Designing a nanobody against a Bacillales SmpA/OmlA lipoprotein

This site asks a binder to grip a largely polar surface of strands, loops and short helices, with many acidic side chains and little hydrophobic area. Any polar group buried there needs a partner to replace the water it loses. The target is a lipoprotein SmpA/OmlA domain-containing protein from Bacillales, possibly a single domain of it. All structures and changes in binding described here are predictions, not measurements.

Target sequence: MKAWVKLLFTLVLVFSLTACDKAFDGEKWSENPEERGSMMGSLQKKHELKGMTEDEIVELLGEPSSKQEEEEERQFVYYLGRASLGVDDSLLRLYFSEDGIVESYRITND

Starting nanobody: QVQLVESGGGLVQVGGSLRLSCVVSGSVRSIDLVGWYRQAPGKRREMVADIIGRHFILYAGSVKGRFTISRDNAKKTSYLQMNNVKPEDTGVYYCRLLGSRDYWGQGTQVTVSS

This is the structural model for those sequences.
């Protein structure tokens, strides 16, 4: 396979990924909740959310839109804006372990 | 200027029902992200129910199945239907609107008596 074909394929792939994502910016995240979904790709590339504490998440993303405080269902929920073309909204849900670190997270549409 | 006014609080017997209302006024186009919080004496304010999207509602575990949050964007009013109330539901209930910042009402007292 010719080197310029590999480079072109790599460039198209990288361009497609970056063209779909807006760069994560804490100020824009805070000021423009409707645009948060577009920053998720960049956010996930820049930060390993698994293993972060509640305080580290708040420092990074600000106060959650809502949170569940029950020990077995402890989670932060961030509103991410309207899902594309749908009537549903996009949400970032962060689940914390008993030790107070992000154990898993999901982007859900409801 | 945004203002939230709660109403419908009062005395209710254990096992009874009560409906709280929150009317939002001022420069507000919608109340898409609205919630209800409560504070009992000596405790911190806690979430009771939050509407965080068109179809996503988060309830505190202690009220699931008993309380229902709703909203009417045309009237800019949120409701909290409280059914099968318990003594631990006693407290001041606050309406919350999430926008560029949180807006809060002054609260309405709910007292559950035996």
């Amino acid at each position: 396979m010719k080197a310029w074909v590999k480079l072109l394929f790599t460039l198209v792939l990288v361009f497609s990924l970056t063209a779909c994502d807006k760069a994560f910016d804490g100020e824009k995240w805070s000021e423009n909740p409707e645009e948060r979904g577009s920053m998720m790709g960049s956010l996930q590339k820049k930060h390993e959310l698994k293993g972060m504490t509640e305080d580290e998440i708040v420092e990074l993303l600000g106060e959650p839109s809502s949170k569940q405080e029950e020990e077995e269902e402890r989670q932060f929920v961030y509103y991410l804006g309207r899902a594309s073309l749908g009537v549903d909204d996009s949400l970032l849900r962060l689940y914390f372990s008993e030790d107070g670190i992000v154990e898993s997270y999901r982007i859900t549409n409801d | 200027q945004v203002q939230l006014v709660e109403s419908g609080g009062g005395l209710v017997q254990v096992g009874g029902s009560l409906r709280l209302s929150c009317v939002v006024s001022g420069s507000v186009r919608s109340i898409d992200l609205v919630g209800w919080y409560r504070q009992a004496p000596g405790k911190r304010r806690e979430m009771v129910a939050d509407i965080i999207g068109r179809h996503f509602i988060l309830y505190a575990g202690s009220v699931k199945g008993r309380f229902t949050i709703s909203r009417d964007n045309a009237k800019k009013t949120s409701y909290l239907q409280m059914n099968n109330v318990k003594p631990e539901d006693t407290g001041v209930y606050y309406c919350r609107l999430l926008g560029s910042r949180d807006y809060w009402g002054q609260g309405t007292q709910v007292t559950v008596s035996s």

Numbering runs sequentially along each chain rather than following an antibody scheme. Every change is made in the nanobody, on the best design so far.

L33I + R96S alters CDR1 Leu33, which rests on target Tyr79, and CDR3 Arg96, which hydrogen-bonds to the backbone of target Ser65. The mutant is far inferior by the score and has no reliable placement. Serine is probably too short to replace the arginine, though isoleucine's different branching may also matter.

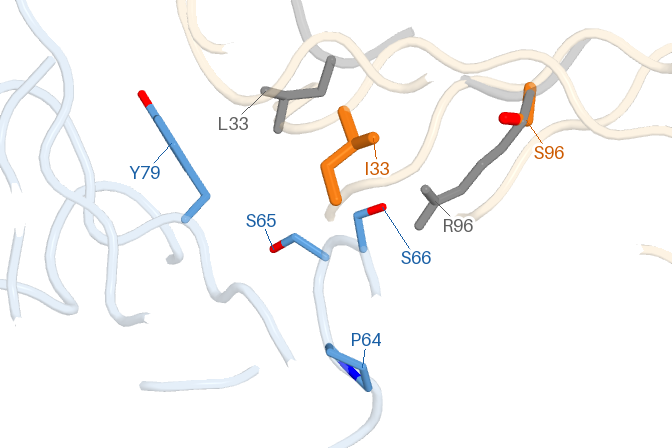
L33I + R96S near target Ser65 and Tyr79, with old side chains gray, new ones orange and target residues blue. Here and below, any dashes link polar atoms that lie close in one sampled model; some don't hold up in repeat predictions, and the text doesn't count them.

G53K + L58Y changes CDR2 at Gly53, which grazes target Asp89, and Leu58, which lies against target Lys67 and Gln68. The modelled interface deteriorates sharply, and the binding mode becomes uncertain. Both replacements add bulk, so either could crowd the site.

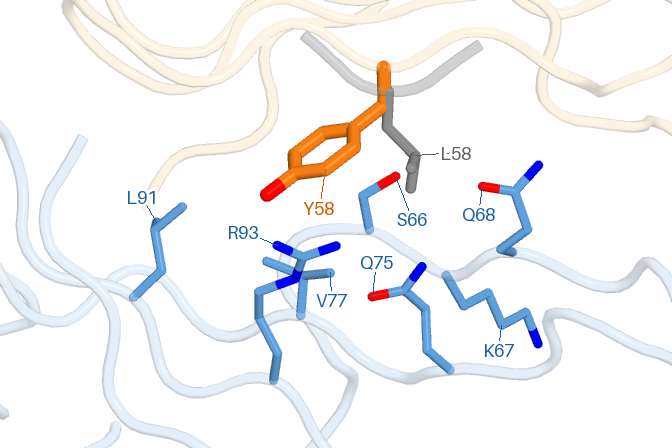
L58Y amid target Lys67, Gln68 and Val77.

R54K replaces a CDR2 arginine that leans on target Val87, hydrogen-bonds to its backbone and sits near the like charge of target Arg82. Its own backbone bonds to target Asp89. By the score, the mutant is much inferior, with no dependable pose. Lysine may keep the repulsion while losing the guanidinium group's hydrogen bonding.

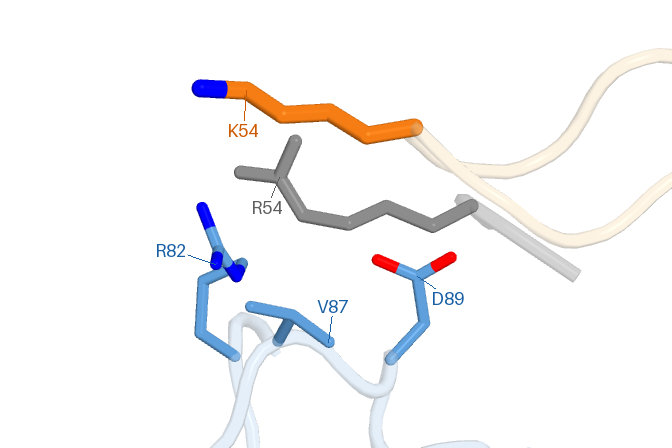
R54K beside target Arg82, Val87 and Asp89.

D50N neutralizes a CDR2 aspartate that touches and hydrogen-bonds to target Ser66. The modelled interface deteriorates greatly, leaving no convincing complex. Since the size is nearly unchanged, the carboxylate's charge or stronger hydrogen-bond acceptance probably matters.

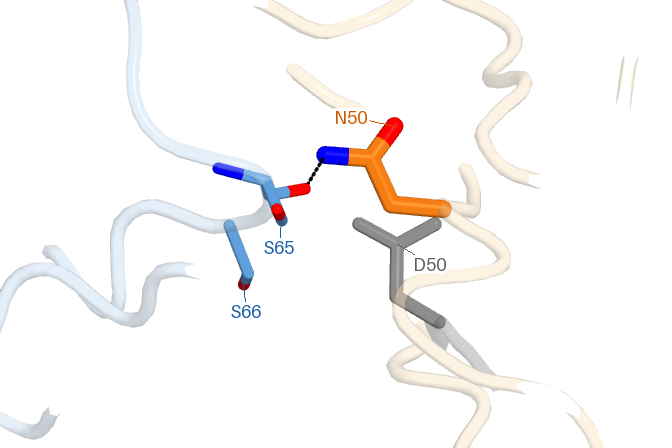
D50N next to target Ser65 and Ser66.

L58F alone puts a ring in place of the leucine against target Lys67 and Gln68. This mutant is far inferior by the score and cannot be placed reliably. Phenylalanine is also hydrophobic, which suggests a problem of shape.

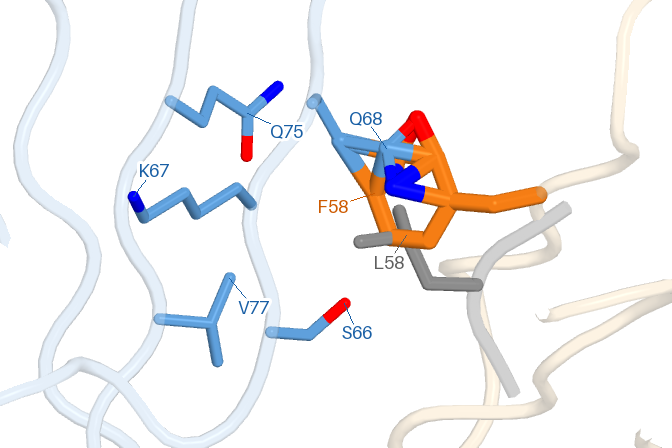
L58F among target Lys67, Gln68 and Val77.

H55S + L58D changes that leucine along with CDR2 His55, which contacts target Asp110. The modelled interface deteriorates severely, and no clear pose emerges. Burying a carboxylate could be costly, but so could losing the histidine's contact.

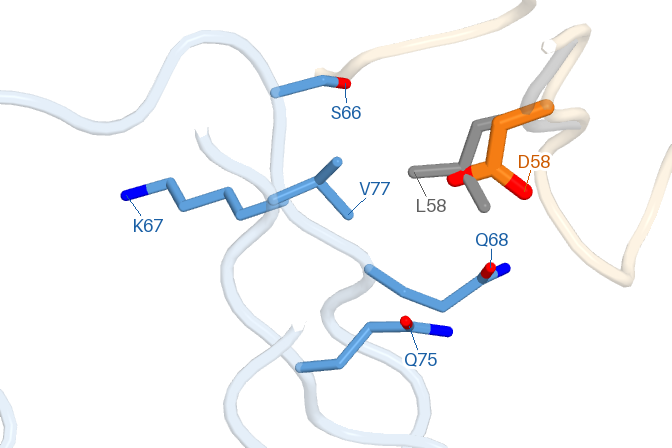
L58D near target Lys67, Gln68 and Val77.

R54S + F56T shortens the arginine near target Arg82 and also CDR2 Phe56, which covers target Val77, Leu91, Arg93 and Asp110. The mutant is superior by the score and becomes the best design so far. The pose shifts: Thr56 hydrogen-bonds to target Asp89, while Ser54 only skims target Glu34 and Tyr79. Nanobody Tyr37 and Met47 reach target Lys67 and Gln68, respectively, as Leu33 leaves target Tyr79. Relief of repulsion and a hydroxyl suited to aspartate may both help, but neither change is tested alone.

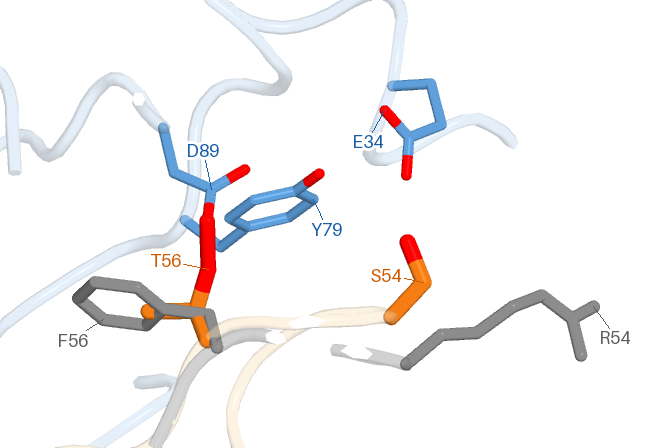
R54S + F56T with target Glu34, Tyr79 and Asp89.

D102P removes a CDR3 aspartate that forms a salt bridge with target Lys67 but also touches the like-charged target Glu63. The modelled interface deteriorates markedly. Proline hardly reaches Glu63, and the bridge is gone, as is nanobody Tyr37's bond to the Lys67 backbone. In this pose, holding Lys67 seems worth the repulsion.

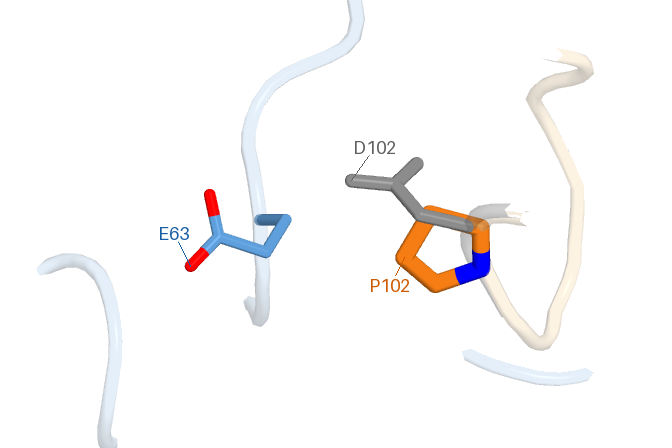
D102P beside target Glu63.

L58V + D102E shortens Leu58, now resting on target Val77, and lengthens the acid between target Glu63 and Lys67. The result is far inferior by the score. Glu102 keeps the aspartate's contacts, whereas Val58 leaves Val77 and only brushes target Ser66 and Gln68. Lost hydrophobic contact is the likelier cause, though it is not isolated.

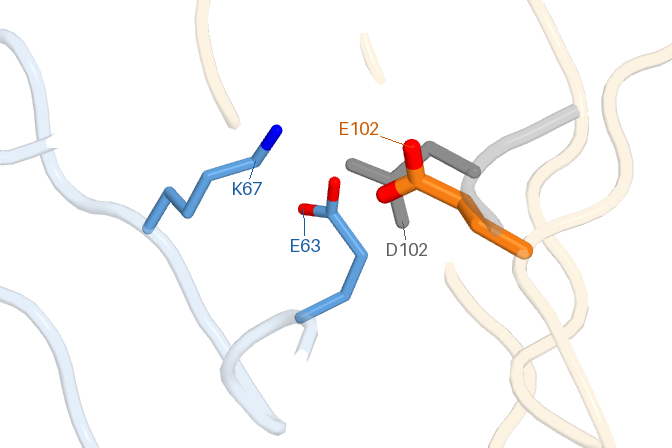
D102E with target Glu63 and Lys67.

R29F + H55S changes CDR1 Arg29, which has no stable target contact, and His55, now just grazing target Arg82 and Asp89. The modelled interface deteriorates substantially. Phe29 settles on target Lys67, Gln68 and Glu69 in a shifted pose, Ser55 has no lasting partner, and nanobody Arg44 loses a salt bridge with Glu69. The ring may draw the binder into a poorer arrangement.

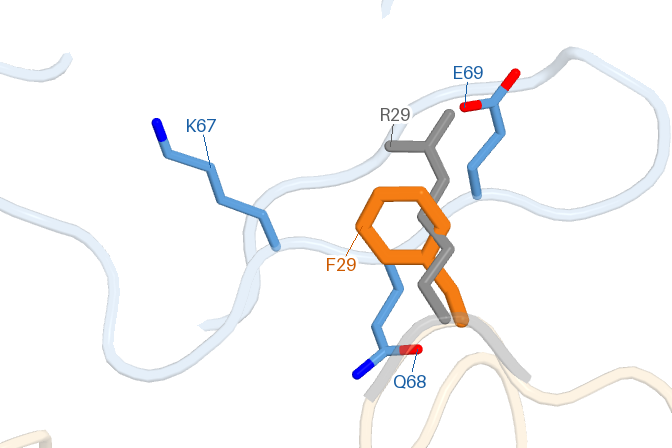
R29F against target Lys67, Gln68 and Glu69.

H55Q + L98Y pairs a change at that histidine with one at CDR3 Leu98, which lightly touches target Glu63, Pro64 and Ser65. By the score, the mutant is greatly inferior. Yet Gln55 engages target Val87 and Asp89, and Tyr98 hydrogen-bonds to target Arg36 and the Glu63 backbone. Nanobody Asp102 loses its bridge to target Lys67, but the contacts do not clearly explain so large a decline.

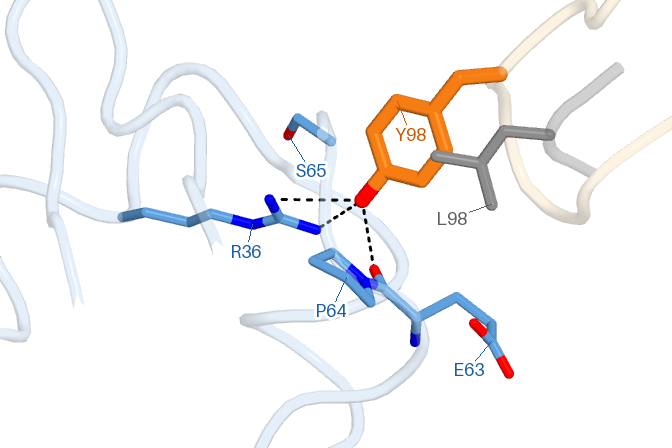
L98Y with target Arg36, Glu63, Pro64 and Ser65.

I52Y + L58M replaces CDR2 Ile52, against target Ser65, and Leu58, against target Val77. The modelled interface deteriorates steeply, with no trustworthy pose. Tyrosine may be too large here, or methionine may fit less snugly than leucine.

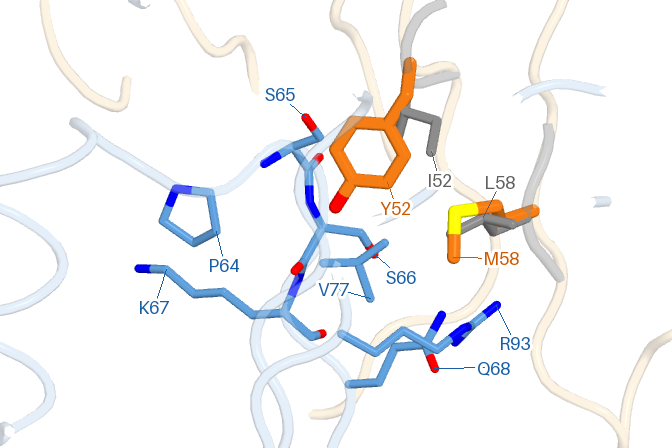
I52Y + L58M near target Ser65, Ser66 and Val77.

L58W + L98Y enlarges the leucines at target Val77 and near target Pro64. This mutant is far inferior by the score, and its placement is unresolved. Tyr98 allowed a defined pose earlier, so suspicion falls on the bulky tryptophan.

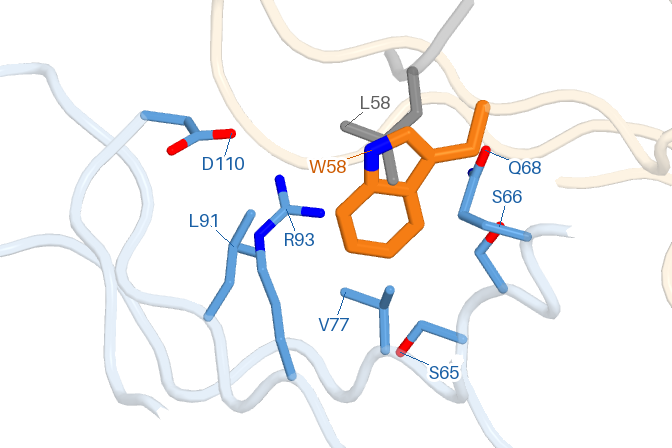
L58W among target Gln68, Val77 and Leu91.

L58R + R96K changes the leucine on target Val77 and the arginine that hydrogen-bonds to the backbone of target Pro64 and Ser65. The modelled interface deteriorates heavily. The nanobody docks differently, with Arg58 bridging to target Glu34, close to target Arg82, and Lys96 bridging to target Asp110. These new salt bridges apparently cannot replace the former anchors.

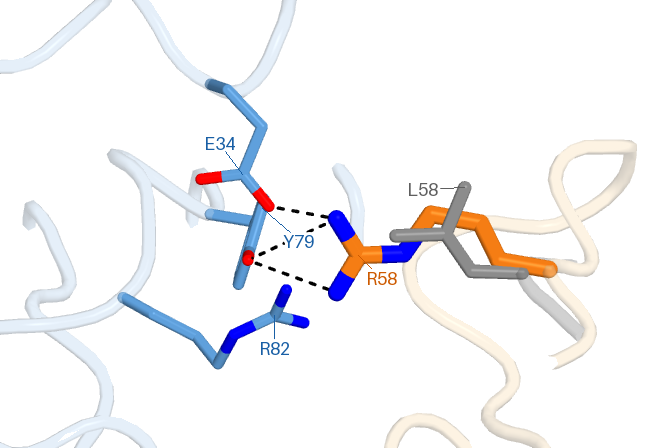
L58R with target Glu34, Tyr79 and Arg82.

L33S replaces a leucine that no longer has a steady target partner. The modelled interface improves, and the change is carried forward. Ser33 nestles against target Ser65 and hydrogen-bonds to its backbone. Nearby, nanobody Asp32 bonds to Ser65 and forms a salt bridge with target Arg36, while Ser30 meets target Pro33. The small side chain probably lets CDR1 approach, outweighing the loss of the Tyr37 and Asp102 links to target Lys67.

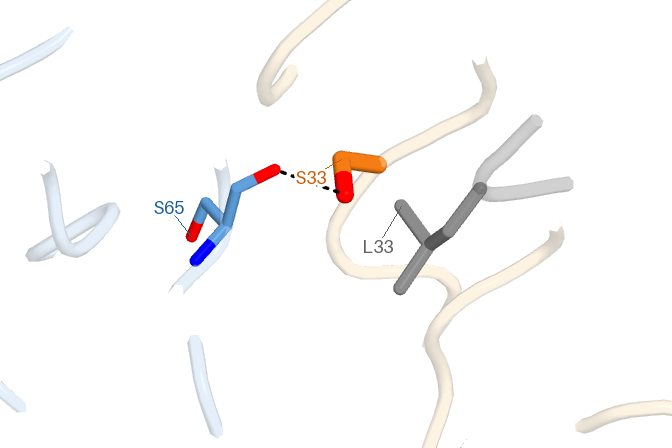
L33S beside target Ser65.

S30N + D102P changes Ser30, on target Pro33, and Asp102, now left with only its unfavorable proximity to target Glu63. The mutant is superior by the score, and both changes are kept. Asn30 hydrogen-bonds to the backbone of target Glu31, and Pro102 has no persistent contact. Nanobody Arg96 gains a salt bridge with Glu63, and Ser100 touches Glu31. With the Lys67 bridge already gone, removing the aspartate may now mainly relieve repulsion, although the credit could belong to Asn30.

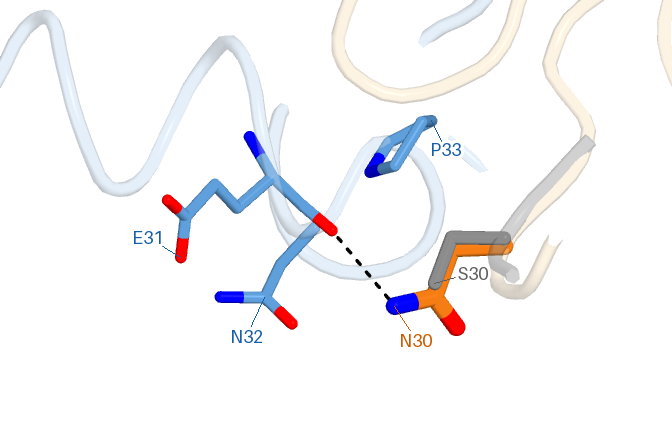
S30N near target Glu31, Asn32 and Pro33.

D32P replaces the CDR1 aspartate that touches target Pro33, bridges to Arg36 and hydrogen-bonds to Ser65. The modelled interface deteriorates considerably. Proline lies against target Pro33 and Tyr79 but can make neither polar bond, which likely explains the loss.

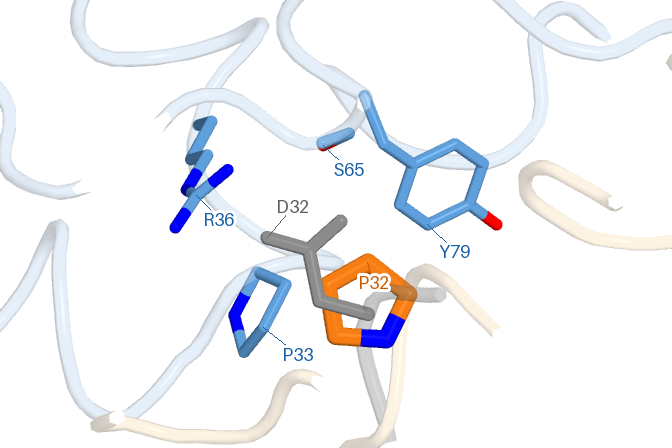
D32P with target Pro33, Arg36, Ser65 and Tyr79.

I52R + G99S changes Ile52, now seated among target Ser65, Ser66, Val77 and Tyr79, and CDR3 Gly99, which skims target Ser30. The mutant is far inferior by the score, with no credible pose. A long, charged side chain probably suits this partly hydrophobic seat poorly, though losing glycine's flexibility could contribute.

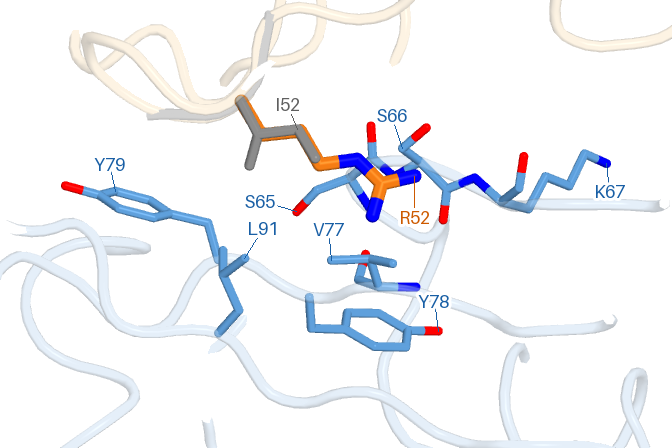
I52R amid target Ser65, Ser66, Val77 and Tyr79.

The best design overall carries S30N + L33S + R54S + F56T + D102P. It is far superior to the start by the score, and its interface is predicted with confidence.

Final nanobody: QVQLVESGGGLVQVGGSLRLSCVVSGSVRNIDSVGWYRQAPGKRREMVADIIGSHTILYAGSVKGRFTISRDNAKKTSYLQMNNVKPEDTGVYYCRLLGSRPYWGQGTQVTVSS

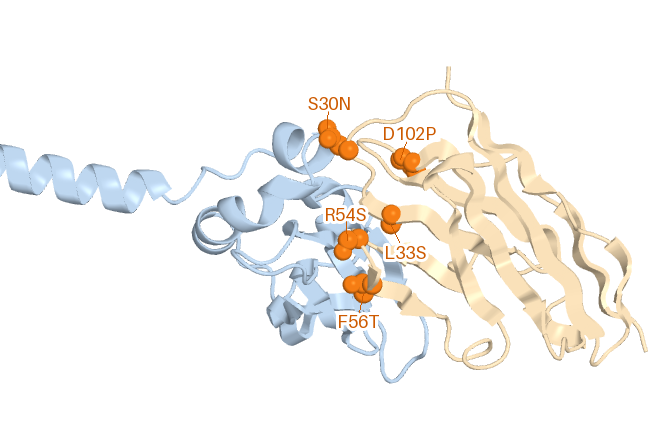
The final complex, with the target pale blue, the nanobody pale orange and changed side chains as orange spheres.

The predictions favor a binder that meets the target's Glu63 to Ser66 stretch with well-placed polar groups. Nanobody Ser33 bonds to the Ser65 backbone, Asp50 to Ser66, and Arg96 to Glu63 and the neighboring backbone. An acid at nanobody position 32 answers target Arg36, with Asn30 reaching target Glu31. Small hydroxyl side chains at 54 and 56 suit target Asp89, while His55 contacts target Asp88 and Asp110. Compact Ile52 covers target Val77 and Tyr79, and the backbones of nanobody Tyr59 and Gly61 hold target Gln68 and Glu70.

They also favor keeping Leu58, although it is not a main contact in the final model. Every mutant replacing it fares much worse, but only phenylalanine is tested alone. The predictions argue against neutralizing nanobody Asp32 or Asp50 and, less directly, against bulk at 52, replacing Arg96 or leaving an unpaired acid near target Glu63. As position 102 suggests, a rejected change can merit another look once its surroundings have changed.